Shaping a nanobody against a mite fatty acid-binding protein

The starting design is a 122-residue nanobody set against a helical patch and neighbouring loops of the fatty acid-binding protein from Tyrophagus putrescentiae. All structures and binding effects here are computed, not measured.

Target: MVQLNGSYKLEKSDNFDAFLKELGVNFVTRNLAKSASPTVEVIVDGDSYTIKTSSTLKNSEIKFKLGEEFEEDRADGKKVQTSVTKEGDNKLVQVQKGDKPVTIVREFSEEGLTVTATVNGVTSVRFYKRQ

Starting nanobody: QVQLQESGGGLVQAGDSLRLSCTTSGSILRNYLMGWFRQAPGEEREFGASINPDGGLLYADSVKGRFTISRDNAKNTVYLQMNSLKAEDTAVYYCAALKELFGSDSDDDVYWGQGTQVTVSS

The predicted pose of the binder on its target:
Amino acid sequence: MVQLNGSYKLEKSDNFDAFLKELGVNFVTRNLAKSASPTVEVIVDGDSYTIKTSSTLKNSEIKFKLGEEFEEDRADGKKVQTSVTKEGDNKLVQVQKGDKPVTIVREFSEEGLTVTATVNGVTSVRFYKRQ
Amino acid sequence: QVQLQESGGGLVQAGDSLRLSCTTSGSILRNYLMGWFRQAPGEEREFGASINPDGGLLYADSVKGRFTISRDNAKNTVYLQMNSLKAEDTAVYYCAALKELFGSDSDDDVYWGQGTQVTVSS
């Protein structure tokens, strides 16, 4: 069983600028995001999850129970209805609804956390190393 | 209306230092992310350095360790101290102010200055 709890530091990023552009994030924010190296903290308590993202650019946090919809502030400045389900023992699948649906797959391993995000067929893959 | 004016550009030799200034209209530094971007001929504008309203700093890898962004809220001014300049630093440098960091792709949330030329001869 893979431990989900932990702190994960961004190590590799592929196609994130294109993903943000497709999502509608402004030029300045996208360029700052290229230089940011965020840390993700995951806290699991039964069905209750907290995922915190921190960087010099911005700190954010989502709290949810598996399968229950919640409102999320998204990088494009919109509030979206979101749900997260768990697949197997190591994968969280987050779906953000609305005009531009986004799917975010978080896959945990002993090495770290791989985050695959897709909007309108544009996919970003980011790897965070377990600290 | 937010207005930004850069100054301090010029022609210098490799290895020299130069300090750019960006004077802002009104007291926006407490509420806006302030940044320096640069654009070499034929290239896309690229991020250099930024300072958040709370003082958080961010630098592009290409300038980290050589450039320092700072601000003086009383003077409504943001500075870029550029040390150990290289020919590759030759560009027009733009000051930017961003009201909402994670806003939509609307250009109404980003303000740009007119730019100041920095030329580094080898």

Numbering runs sequentially along each chain, not by an antibody scheme. The binder's framework residues F37, F47 and W112 cover the target's helical F27, V28, N31, L32 and S35. CDR2 reaches the target's L32 and T56, while CDR3 stretches across its T29, L57 and K58 and makes backbone hydrogen bonds with its G24 and D76. Every swap below is in the binder, made on the running best.

Trial 1. In CDR3, L101 touches the target's T29 and L57, and F102 packs against its T29, L57, K58 and A75. Does L101W with F102H retain, exceed or fall short of the starting design's binding? Prediction: it roughly retains it, and neither swap is kept. W101 only grazes the target's K58, and H102 its R74 and G77. The contacts do not explain why losing that packing costs so little.

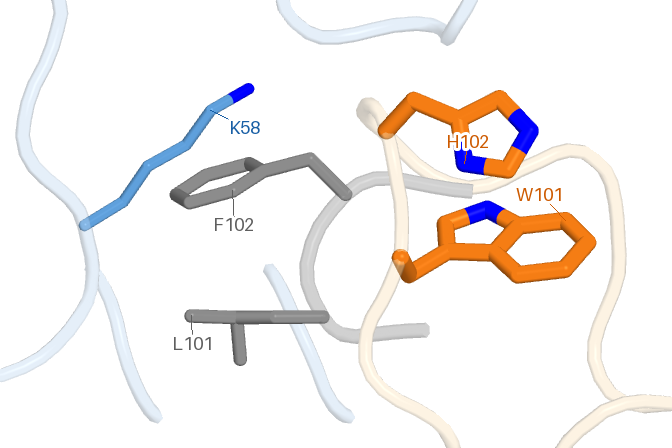
L101W and F102H near target K58, with the old binder overlaid on the new pose, old side chains gray, new ones orange and target residues blue. In every panel, a dashed line is a polar contact in that particular model; a bond that most other predictions lack is treated as absent in the text.

Trial 2. CDR2's L58 rests on the target's L32 and S35, while CDR3's E100 skims its N26 and T29. How do L58G and E100I alter the interaction? Prediction: it is diminished, and both are dropped. The complex can no longer be placed with confidence. Stripping leucine from the helix is a plausible cause, though E100I may contribute.

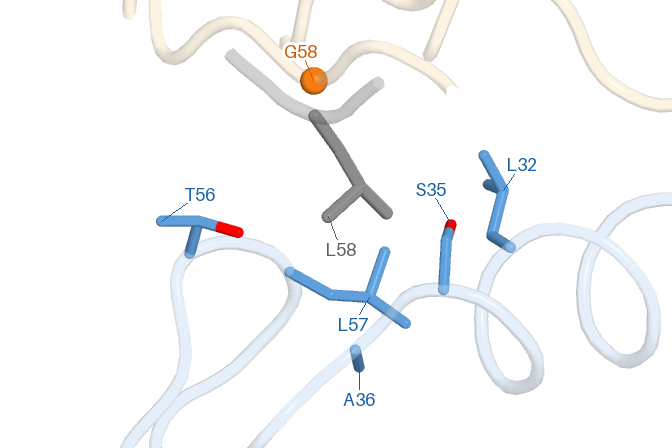
L58G beside target L32, S35 and T56.

Trial 3. CDR3's L98 lies against the target's V28. Does L98E strengthen or weaken binding? Prediction: it strengthens it, giving a new running best. E98 still packs against V28 and adds hydrogen bonds to the target's N26 and T29, although binder L101 loses its backbone bond to T29. Glutamate probably suits this spot because its stem covers the valine while its tip reaches polar neighbours.

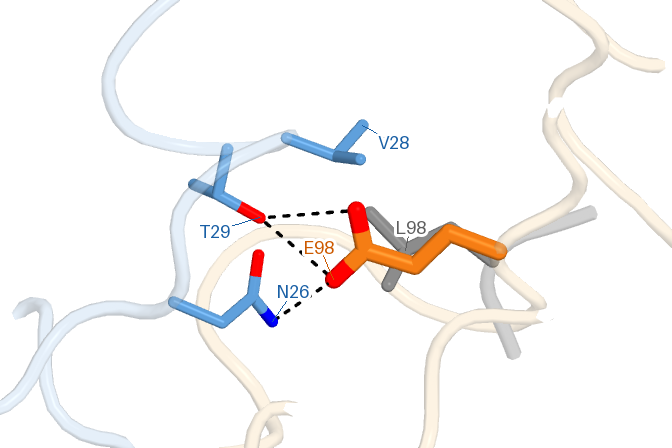
L98E with target N26, V28 and T29.

Trial 4. CDR2's G56 brushes the target's T56, and CDR3's D107 brushes its N26 and F27. Would G56P with D107N be a step backward? Prediction: more like standing still, so neither is kept. P56 remains marginal and N107 makes no lasting contact, suggesting that these positions bear little load here.

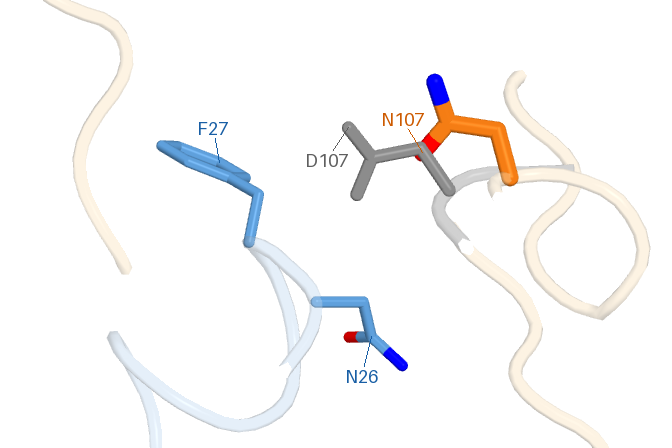
D107N near target N26 and F27.

Trial 5. Binder L101 now packs against the target's T29 and L57, while G56 hardly meets its T56. What do G56D and L101G do to recognition? Prediction: it suffers, and both are discarded. G101 only grazes T29, D56 stays peripheral, and binder N52 loses its hydrogen bond to the T56 backbone. Lost packing and a floppier CDR3 may be responsible, but the swaps cannot be separated.

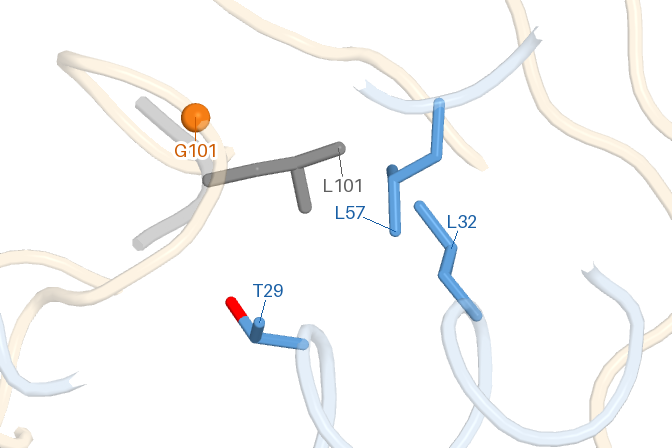
L101G with target T29, L32 and L57.

Trial 6. Binder L58 covers the target's L32, S35 and L57, whereas D105 currently has no stable partner. Does binding rise after L58E and D105N? Prediction: no, it falls, and the running best stands. E58 trades its packing for a hydrogen bond to the target's T56, and N105 makes only glancing contacts. As in trial 2, removing this leucine accompanies a decline, suggesting that the patch prefers nonpolar cover.

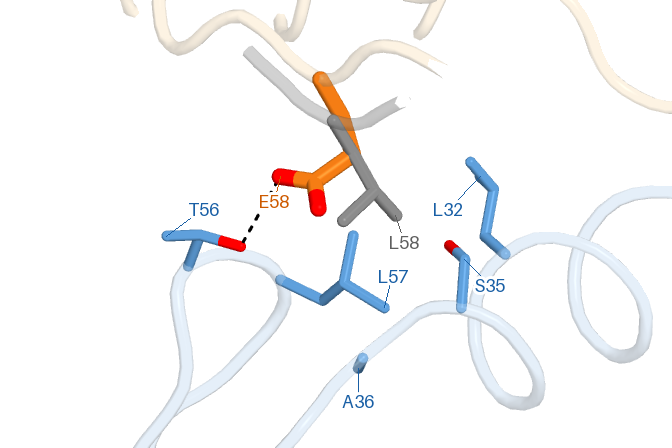
L58E with target L32, S35, T56 and L57.

Trial 7. CDR1's L33 touches the target's L32, and CDR2's N52 hydrogen-bonds to its T56 backbone. How does L33F with N52F compare with the running best? Prediction: it exceeds it, and both carry forward. F33 spans the target's V28 and L32, and F52 packs against its T56 and L57. Broader hydrophobic contact apparently outweighs losing the bonds from N52 to T56 and from E98 to T29, though the credit belongs to the pair.

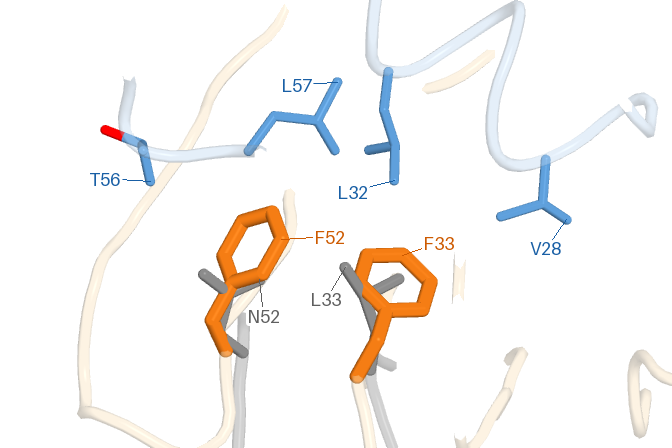
L33F and N52F with target V28, L32, T56 and L57.

Trial 8. CDR2's Y59 skims the target's S35, and CDR3's V110 sits against its V28. How do Y59Q and V110Y change the interaction? Prediction: it is greatly diminished, and neither stays. Q59 still skims S35, while Y110 touches both N26 and V28, and binder D107 loses a hydrogen bond to the target's F27 backbone. Tyrosine may crowd the start of the helix, although Y59Q could also matter.

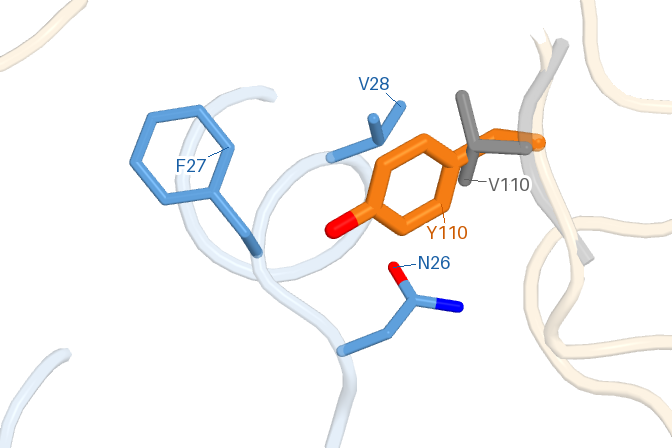
V110Y with target N26, F27 and V28.

Trial 9. CDR3's G103 just reaches the target's G77, and V110 packs against its V28. Do G103A and V110A strengthen or weaken binding? Prediction: they strengthen it and join the running best. A103 lightly touches the target's G24, N26, D76 and G77, and A110 eases away from V28. Binder L101 gains a backbone bond to N26, while D107 loses its bond to F27. Perhaps a stiffer loop with less bulk at 110 settles more comfortably.

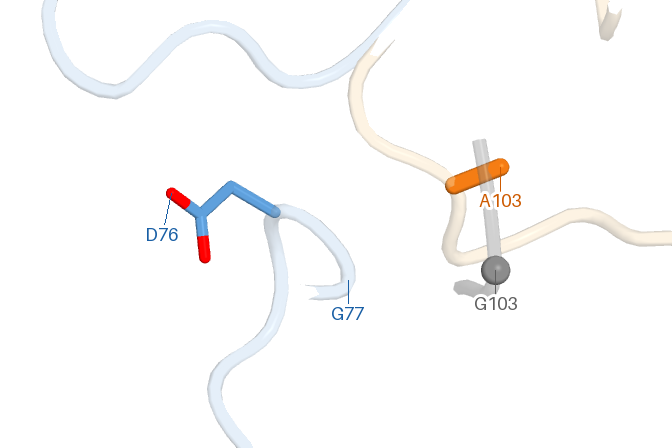
G103A beside target D76 and G77.

Trial 10. CDR3's K99 has no consistent target contact, and E100 grazes the target's N26. Would K99R with E100K set the binder back? Prediction: no, but it gains no ground either, so neither is kept. Both new residues remain on the sidelines. Binder L101 gives up backbone bonds to the target's N26 and T29 while F102 gains bonds to its T29 and G77, possibly an even exchange.

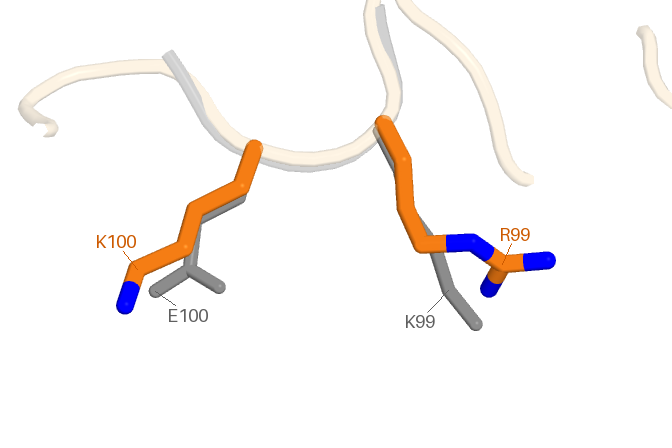
K99R and E100K, with no target residue close enough to draw.

Trial 11. Binder F52 packs against the target's L32, T56 and L57, while A110 hardly touches its V28. What happens to recognition with F52Y and A110V? Prediction: it suffers badly, and both are dropped. Y52 loses L32, V110 presses on V28 again, and binder L101 loses its backbone bonds to N26 and T29. Since valine served in earlier running bests, the added hydroxyl is a suspect, but renewed bulk at 110 may also clash with the altered loop.

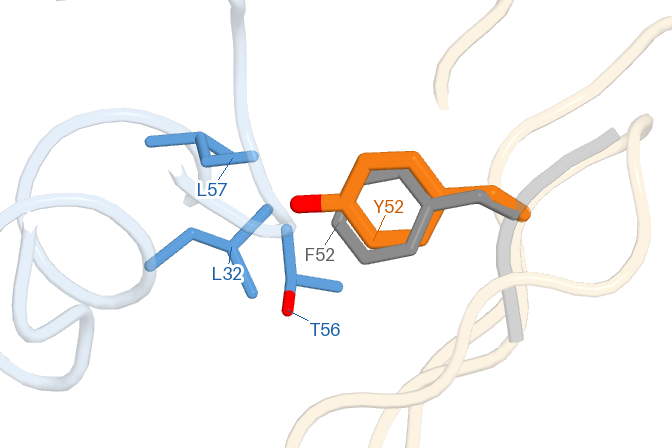
F52Y with target L32, T56 and L57.

Trial 12. Binder F52 again starts against the target's L32, T56 and L57. Does binding rise after F52L alone? Prediction: no, it stays about flat, and phenylalanine remains. L52 keeps T56 and L57 but lets go of L32. An aromatic ring therefore seems dispensable, and losing L32 contact is unlikely to explain trial 11 by itself.

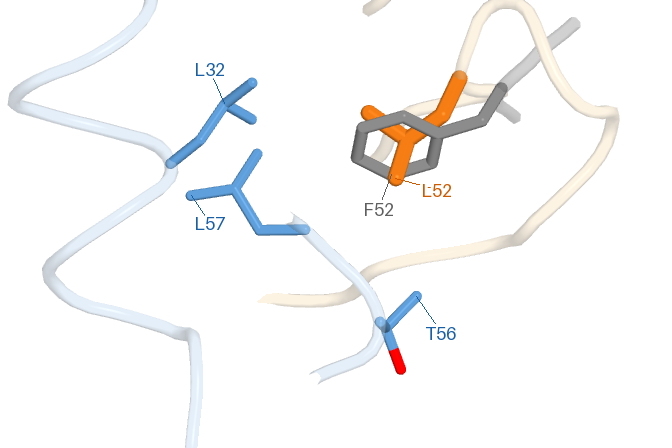
F52L with target L32, T56 and L57.

Trial 13. Binder F102 nestles among the target's T29, L57, K58 and A75. Does F102D match the running best? Prediction: it falls short and is set aside. D102 abandons that packing for a backbone bond to the target's N26, while binder E98 and L101 lose their bonds to N26. A short, charged side chain probably fits this largely nonpolar niche poorly, despite the nearby lysine.

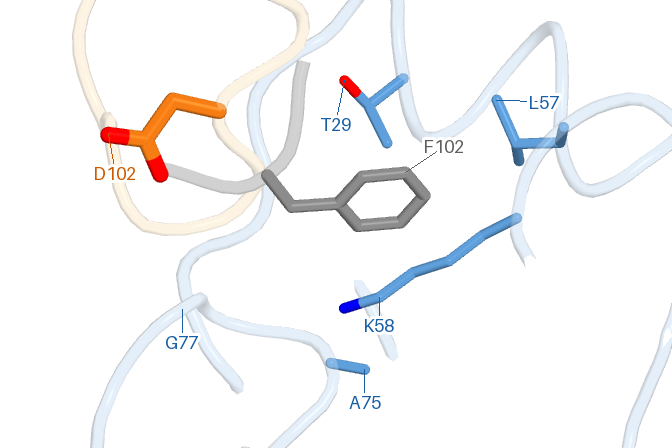
F102D with target T29, L57, K58 and A75.

Trial 14. With F102 still in that niche, how does F102W affect the interaction? Prediction: it is diminished, so phenylalanine stays. W102 keeps the same partners and adds the target's V25, and binder F47 gains a backbone bond to its N31. These contacts do not account for the decline, though the larger ring may fit with some strain.

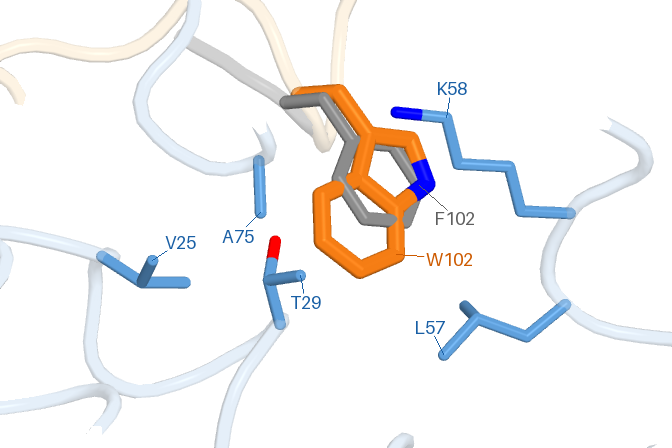
F102W with target V25, T29, L57, K58 and A75.

Trial 15. Binder G56 grazes the target's T56, L101 packs against its L32 and bonds through the backbone to its N26 and T29, and S104 pairs backbones with its D76. Do G56F, L101V and S104P strengthen or weaken binding? Prediction: they weaken it sharply, and none is kept. F56 stays marginal, V101 shifts onto the target's V28 and T29, and P104 rests on its G77. The backbone bonds at 101 and 104 disappear. Proline lacks an amide hydrogen and restricts the loop, a plausible cause, though no swap is isolated.

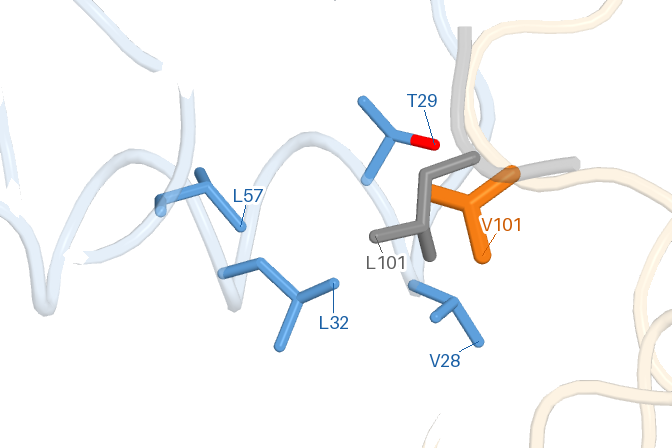
L101V with target V28, T29, L32 and L57.

Trial 16. CDR1's Y32 has no steady contact, the binder's L57 brushes the target's T56, and E100 brushes its N26. Would Y32N, L57T and E100K be a step backward? Prediction: no, a step forward, and all are kept. N32 and T57 remain peripheral, while K100 makes a backbone bond to N26. Binder F102 gains backbone bonds to the target's T29 and G77 as L101 loses its own. That exchange also occurs in trial 10 without benefit, so E100K cannot take sole credit and the contacts leave the gain partly unexplained.

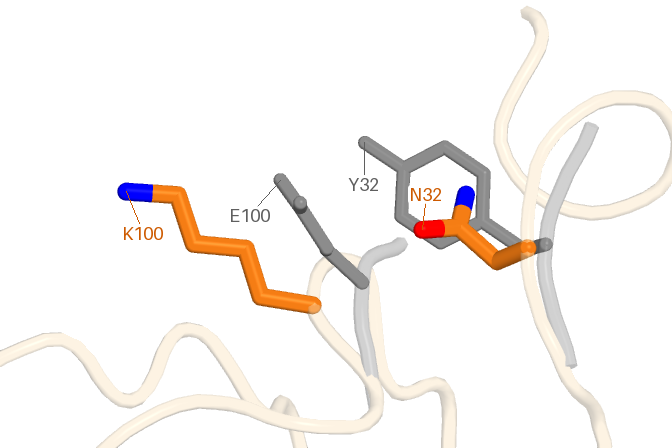
E100K and Y32N, with no target residue close enough to draw.

The design from trial 16 is the overall best, with a confidently modelled interface and far better predicted binding than the start. It carries Y32N, L33F, N52F, L57T, L98E, E100K, G103A and V110A.

Final nanobody: QVQLQESGGGLVQAGDSLRLSCTTSGSILRNNFMGWFRQAPGEEREFGASIFPDGGTLYADSVKGRFTISRDNAKNTVYLQMNSLKAEDTAVYYCAAEKKLFASDSDDDAYWGQGTQVTVSS

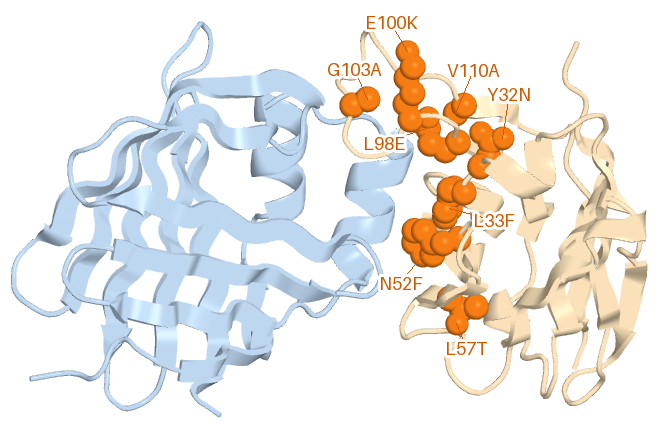
The final complex, with the target pale blue, the binder pale orange and side chains differing from the start as orange spheres.

What does this target want? The predictions favor hydrophobic cover over its F27, V28, L32 and L57, supplied by the binder's F33, F37, F47, F52, L58, L101 and W112, with leucine also acceptable at 52. They favor phenylalanine at binder 102, among the target's T29, L57, K58 and A75, and glutamate at 98, although its early hydrogen bonds do not persist in the final model. CDR3 appears to need a shape that lets binder residues 100 and 102 to 105 make backbone bonds with the target's G24, N26, T29, D76 and G77, with alanine suiting 103 and 110. Binder D105 adds a salt bridge to the target's R30, and D108 a hydrogen bond to its N26.

The predictions argue against aspartate or tryptophan at binder 102. More tentatively, because these swaps come in combinations, they disfavor glycine or glutamate at 58, tyrosine at 52, glycine or valine at 101, proline at 104 and bulk at 110.